# Designing an antibody Fv against a DUF4404 protein

A histidine stands out on the helical face of this DUF4404 family protein from Chloroflexota, amid acidic side chains, glutamines and leucines. All structures and binding effects described here come from computation, and none has been measured.

Target: MDDKHLDSLLEKVHAELQSVDRVDDEERKLLLDLEQDIQDLLDRAGKTPSILERMQRAVERFEVKYPTLTKLLSEVSAVLSNAGI

Starting Fv: VH: QVQLQESGPGLVKPSETLSLTCTVSGGSGLLAYWSWIRQPPGKGLEWIGYIDYRERTYYNPSLKSRVTISVDTAKNQFSLNLNSVTAADTAVYYCARQDHWLKLRVKVFLGMDVWGQGTPVTVSS VL: DIVMTQSPLSLPVTPGEPASMSCRSSQSLLVNEYNNSLDWYLQKPGQSPQLLIYLASTRASGVSDRFSGSGSGTNFTLKISRVEAEDVGVYYCMQDLNNQATFGPGTKVDIK

The predicted pose of the binder on its target:
Amino acid sequence: MDDKHLDSLLEKVHAELQSVDRVDDEERKLLLDLEQDIQDLLDRAGKTPSILERMQRAVERFEVKYPTLTKLLSEVSAVLSNAGI
Amino acid sequence: QVQLQESGPGLVKPSETLSLTCTVSGGSGLLAYWSWIRQPPGKGLEWIGYIDYRERTYYNPSLKSRVTISVDTAKNQFSLNLNSVTAADTAVYYCARQDHWLKLRVKVFLGMDVWGQGTPVTVSS
Amino acid sequence: DIVMTQSPLSLPVTPGEPASMSCRSSQSLLVNEYNNSLDWYLQKPGQSPQLLIYLASTRASGVSDRFSGSGSGTNFTLKISRVEAEDVGVYYCMQDLNNQATFGPGTKVDIK
């Protein structure tokens, strides 16, 4: 089911965020906002209108430094887009 | 590799405030929790509290009225203030790090995997 | 508040033989259907504590497979399959359910 797949992706994103290190203040804020988005989605709280924009910014910012994280974010974005966000 | 080092005065007078700092080096992880623990001479470990990556604090209820934990992310440091100390607060003080994961949508802690060396503090007149 | 107890408080051991110690909590430490919020730490003489086991049964990185943790709910066990001299020290269990941590009183392991 798509819900179980999305939950698995979100938990993997959280695990990748645990390993992030050596980021500047703007990067830190972006990633902590994404962590809040992950928690909100796992709690089935309402959707955040800017979540796809934040994920896009993170992919562009980190695709070289943290490629596993950005691959997972692209997969989450695809799932959310297919659900009509 | 993450390393932690406690610093602060080794001697504090009764009724004063004990202030300690833990310096984090070697990278710290974005979502880590930072803890203070103490051990009185010849006794067991006592958890004091921790601070999370959003700077929320969680304290041992027996110490809550006297304890403050804070973080300075620009300096990679977190600190302990313990007010109104007595001889009972004499101990070795440790700082530690722990991570967490989400499993089945619930937070699970992964243990305090990095500890400082400990700093002895004596409360005496 | 969750009370943690350990037994025995003192455990004399012989190198080469197995050892076992227990930890009990006043409330269930089950976080979800499978995970218990219970750690084991070793404090060797003159050293800082070191993590051995987390989530009741998962060995921390670099910890010998001679150590194993088991149990669920309120009863937990740490076993050493074959004791070595460097295993001497105090073993603490700890719970960290609900953003509040509590250490047990410790089991002191010493050579007979």

H: and L: mark the binder's heavy and light chains, and target residues have no prefix. Numbering is sequential along each chain. Initially, CDR-H3 meets that histidine, H14, along with E11 and Q18. CDR-H1 covers L17, L31 and L32, and CDR-H2 lies beside E35. Each design modifies the parent sequence, the best one so far.

## The leucine patch and its E35 edge

The first design combines H:Y53R with H:L104H, and computed binding goes down. In the parent, H:Y53 rests against E35 and the H:L104 backbone hydrogen-bonds to E11. Arginine could in principle pair with E35, but the variant cannot be placed reliably, so its contacts are unknown.

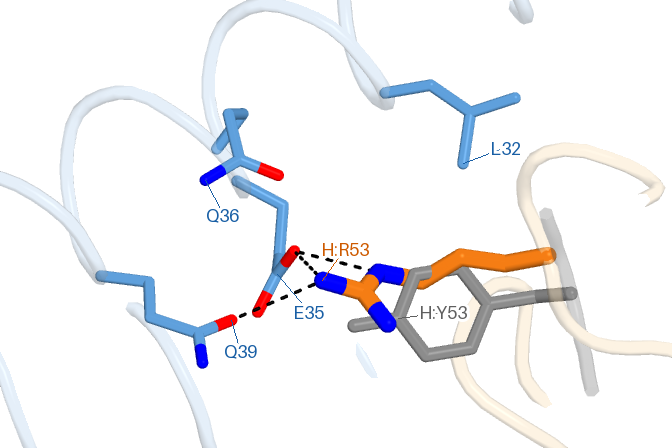
H:Y53R is shown near L32, E35 and Q39, with the old side chain gray, the new one orange and target residues blue. These views use one predicted model apiece and draw its polar contacts as dashes; the discussion ignores those that don't recur across predictions.

H:L30Q with H:L104I is expected to reduce affinity sharply. H:L30 normally nestles among L17, R28, L31 and L32. A polar amide may suit that largely hydrophobic patch poorly, though there is no dependable model of the complex to confirm it.

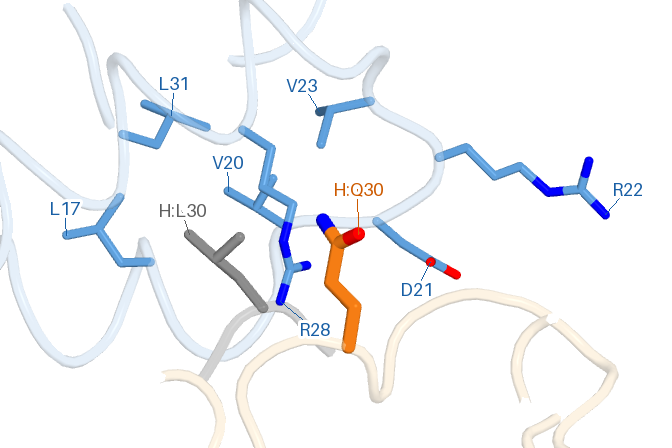
H:L30Q is overlaid on the parent's pose beside L17, V20, R28 and L31.

With H:G27S, H:L30P and H:R105K, computed binding falls steeply, and the pose is uncertain. Proline might disturb the backbone hydrogen bond between H:L30 and V20, while lysine might miss the bond from H:R105 to the L42 backbone.

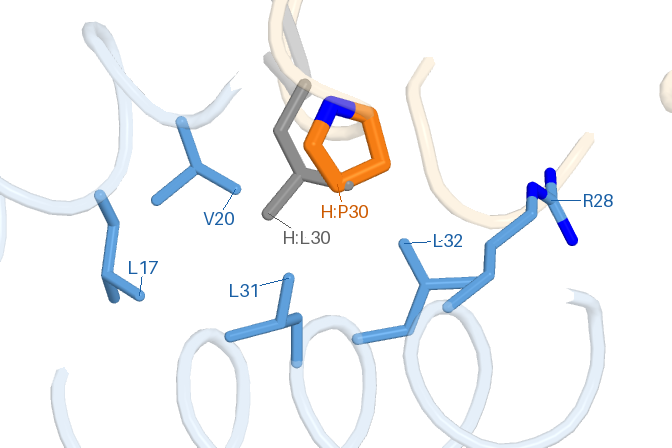
H:L30P appears among L17, V20, R28, L31 and L32.

Pairing H:L30Y with H:A32L gives a design far inferior by the score. Both side chains grow, one in the leucine patch and one previously without a steady contact. Lacking a trustworthy pose, the model cannot assign the loss to either.

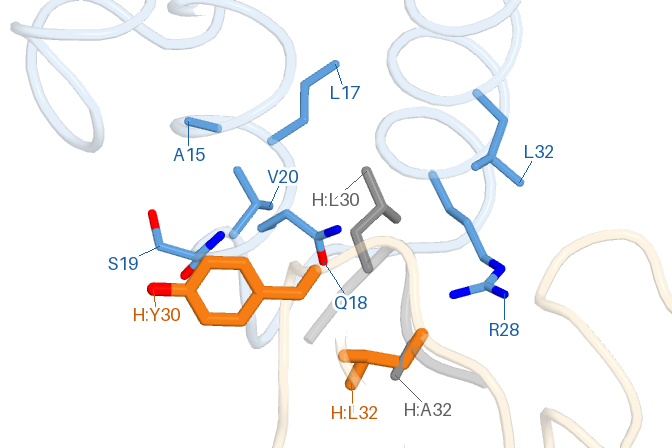
H:L30Y and H:A32L are superimposed on the parent's pose near L17, Q18 and L32.

H:L30N, H:D99F, H:L102I and H:L104N together leave computed binding about level. H:N30 keeps only L31 from the old packing but hydrogen-bonds to the V20 backbone. H:I102 reaches beyond H14 to E11 and L42, possibly compensating. H:F99 still lies against Q18, and H:N104 retains the backbone bond to E11. These mutations are not kept.

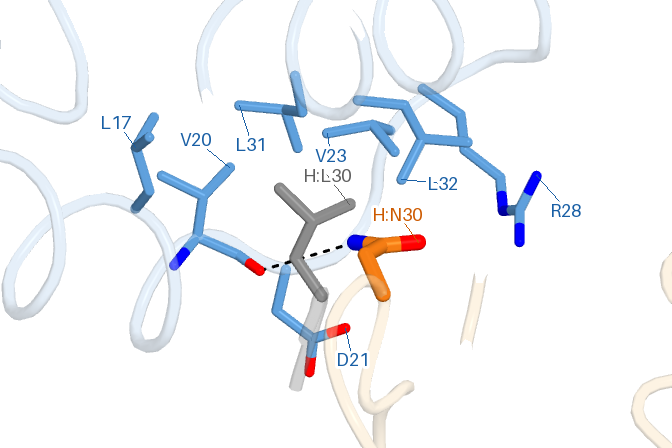
H:L30N is drawn with L17, V20, L31 and L32.

## Around H14, Q18 and the D21 loop

The combination of H:G27I, H:L30Q, H:Y53S and H:L102D is expected to reduce affinity greatly. It replaces side chains that cover the leucine patch, E35 and H14 with polar ones. Lost packing is a plausible cause, but the new contacts are unresolved.

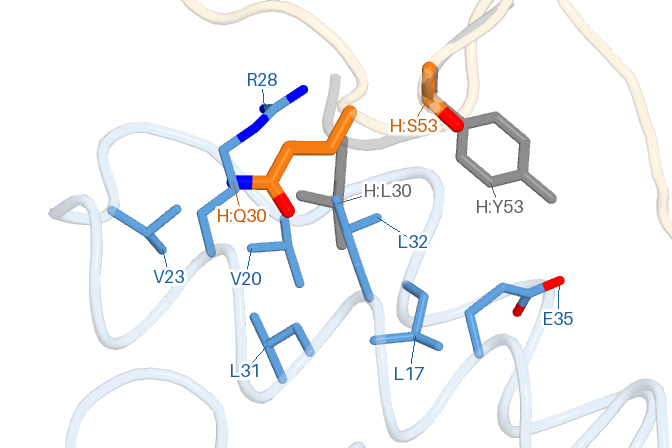
H:L30Q and H:Y53S are laid over the parent's pose by L17, L31, L32 and E35.

Next come H:Y53K, H:H100R, H:W101F and H:L102F, and computed binding drops far. The parent's H:H100 hydrogen-bonds to H14 and Q18, with H:L102 also against H14. Larger residues may crowd this spot, although no reliable pose emerges.

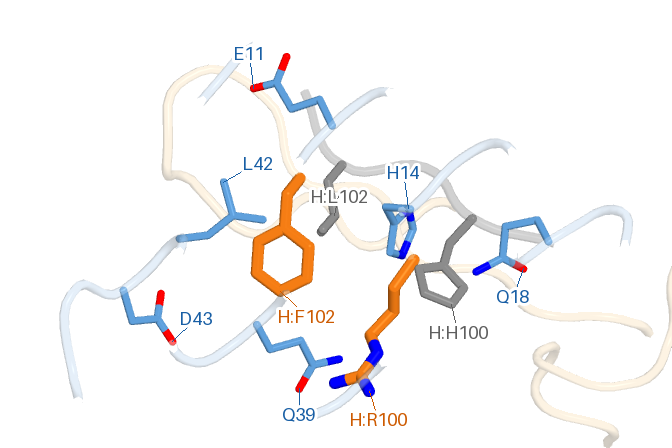
H:L102F and H:H100R are shown with E11, H14, Q18 and L42.

H:S28G with H:D113G is expected to enhance affinity, and this design becomes the parent sequence. H:G28 gives up a backbone hydrogen bond to D21 and merely grazes Q18 through D21, while H:H100 loses its side-chain bond to Q18. Neither H:D113 nor H:G113 steadily touches the target. The contacts do not explain the gain.

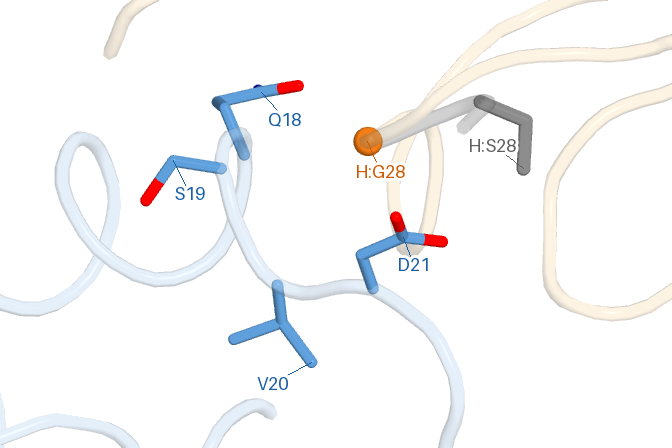
H:S28G is shown beside Q18 through D21, with the old binder overlaid on the new pose.

Adding H:L102I and L:L30Q makes essentially no difference by the score, so neither is retained. Isoleucine meets E11 and H14 just as leucine does in this parent, and the light-chain position has no lasting contact before or after.

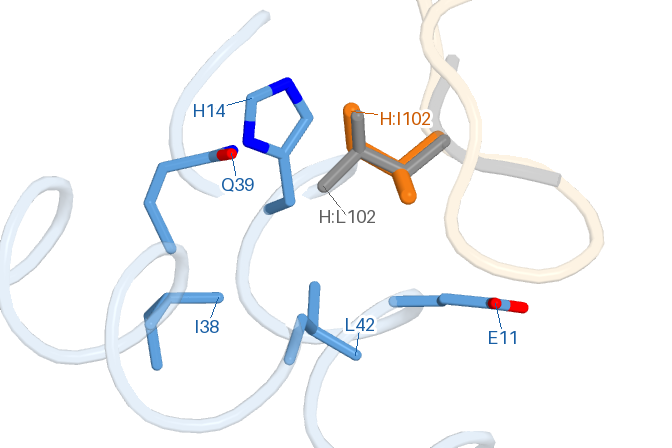
H:L102I appears alongside E11, H14 and L42.

Computed binding goes down heavily with H:G27L, H:G29W, H:L31F and H:R105D, and the Fv has no settled placement. Added bulk may disrupt the H:G29 backbone bond to Q18 or the fit of H:L31 among H14, L17, Q18 and E35. Aspartate is also probably unable to replace arginine's bond to the L42 backbone.

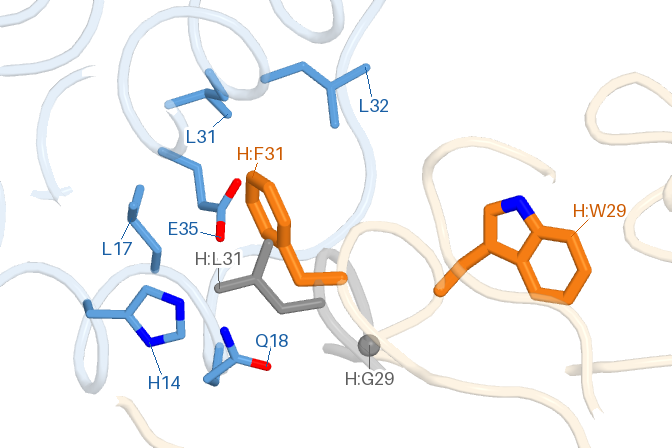
H:L31F and H:G29W are drawn near H14, L17, Q18 and E35.

A design carrying H:G26K, H:G27Y, H:L30W and H:L102Y is greatly inferior by the score. H:Y27 gains contacts with D21 and R28, and H:Y102 trades E11 for Q39 and L42. However, H:W30 exchanges packing against L17 for a hydrogen bond to its backbone, and H:L31 loses H14. The large rings may displace CDR-H1.

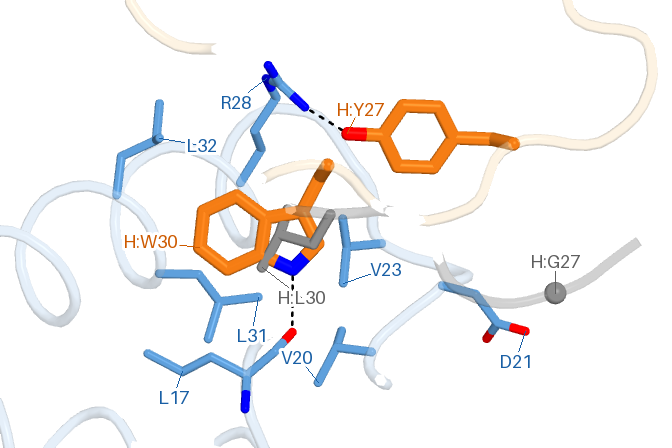
H:L30W and H:G27Y are pictured with L17, D21, R28 and L32.

## CDR-H2 and CDR-H3 along the acidic residues

With H:Y53P, H:H100T, H:L102I and H:L104G, computed binding goes up, and all four enter the parent sequence. The compact, polar H:T100 hydrogen-bonds to both H14 and Q18 through side chain and backbone, and H:I102 adds L42. H:P53 gives up tyrosine's contacts with L32 and E35 for a backbone bond to R28, while H:K107 gains a salt bridge to E35. Together these changes seem to outweigh the lost backbone bonds from H:L104 and H:R105 to E11.

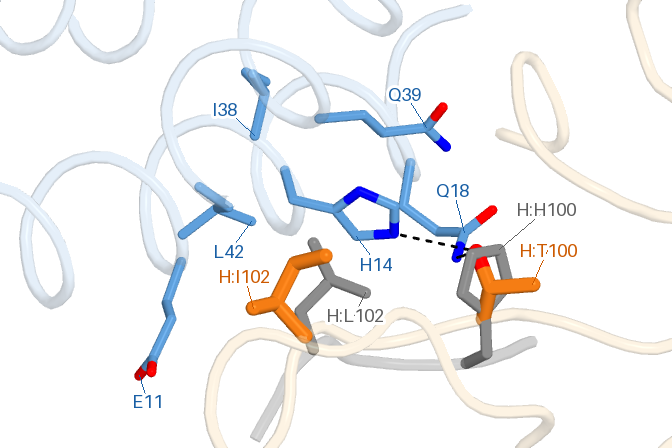
H:L102I and H:H100T are shown around E11, H14, Q18 and L42.

H:R54E, H:T100A, H:I102L and H:G104S are jointly expected to reduce affinity severely. Glutamate reverses a charge that pairs with D33, and alanine lacks the hydroxyl that bonds to H14 and Q18. Either could matter, but the variant's pose is too uncertain to tell.

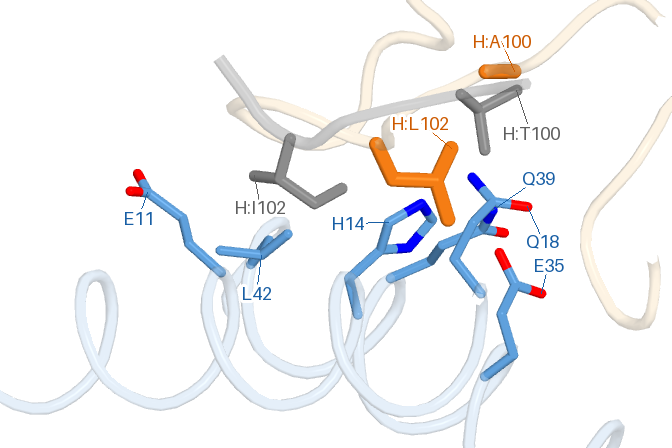
H:I102L and H:T100A are overlaid on the parent's pose near E11, H14, Q18 and L42.

The design with H:R54G, H:D99L and H:R105K is inferior by the score. H:G54 loses L32 and the D33 salt bridge. H:K105 still pairs with D7 but releases L42, while H:L99 keeps the Q18 contact. The arginines appear to offer packing and hydrogen bonds as well as charge.

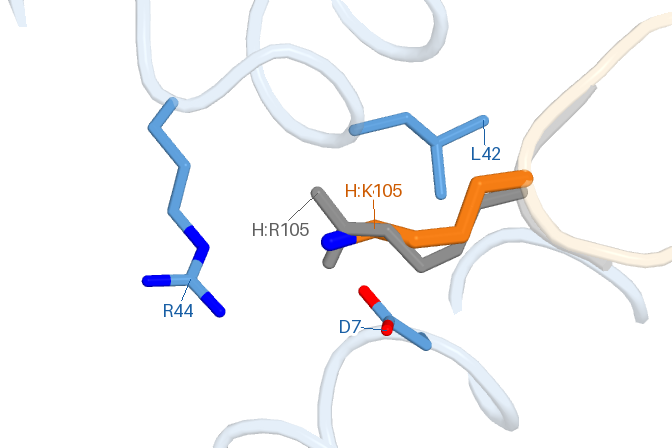
H:R105K is drawn with D7, L42 and R44.

## CDR-H1 against L17 and Q18

H:L30F, H:W101A and H:K103L raise computed binding and are carried forward. H:F30 keeps leucine's packing partners, adds Q18, and moves its backbone bond from V20 to Q18, although H:T100 loses its side-chain bond there. H:A101 only brushes H14, as tryptophan does, and H:L103 newly skims E11. The flat, nonpolar ring may fill the patch better, but its effect is not isolated.

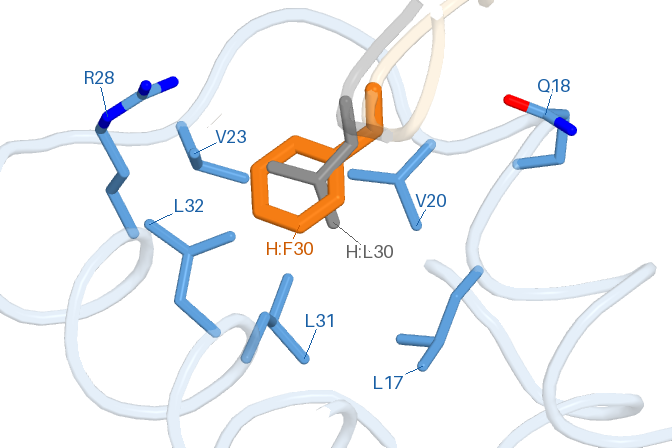
H:L30F is shown among L17, Q18, V20, R28, L31 and L32.

## The interface as a whole

This last design is the best overall, far superior to the start by the score, and its interface is modelled with confidence. It carries H:S28G, H:L30F, H:Y53P, H:H100T, H:W101A, H:L102I, H:K103L, H:L104G and H:D113G.

Final Fv: VH: QVQLQESGPGLVKPSETLSLTCTVSGGGGFLAYWSWIRQPPGKGLEWIGYIDPRERTYYNPSLKSRVTISVDTAKNQFSLNLNSVTAADTAVYYCARQDTAILGRVKVFLGMGVWGQGTPVTVSS VL: DIVMTQSPLSLPVTPGEPASMSCRSSQSLLVNEYNNSLDWYLQKPGQSPQLLIYLASTRASGVSDRFSGSGSGTNFTLKISRVEAEDVGVYYCMQDLNNQATFGPGTKVDIK

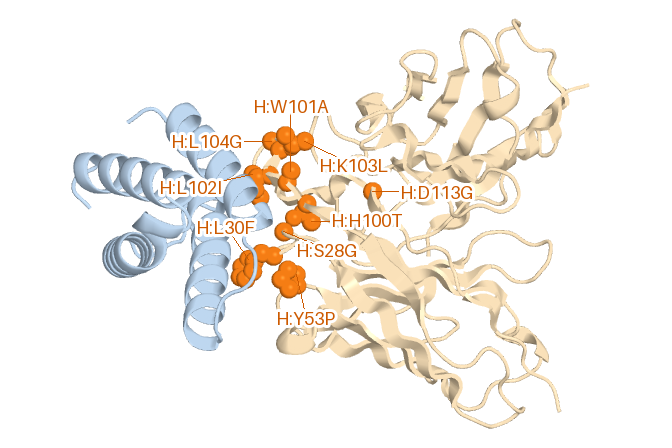
The final complex has the target pale blue, the binder pale orange, and side chains that differ from the start as orange spheres.

The predictions favor hydrophobic H:F30 and H:L31 over the leucine patch, with the backbones of H:G29, H:F30 and H:A32 bonding to Q18. At H14 they favor a compact hydrogen-bonding residue, H:T100, and an aliphatic one, H:I102, where leucine does about as well in an earlier parent. Basic H:R54, H:R105 and H:K107 complement acidic E35 and D7, and the arginines also bond to the backbones of L32 and L42.

They disfavor designs that replace those arginines, add bulk at H:G29, H:L31 or H:A32, or put an aromatic or acidic residue in place of H:I102. Glutamine, proline, tyrosine and tryptophan at the H:F30 position likewise appear only in designs with much lower computed binding. Because every design changes several residues, these preferences remain inferences from combinations.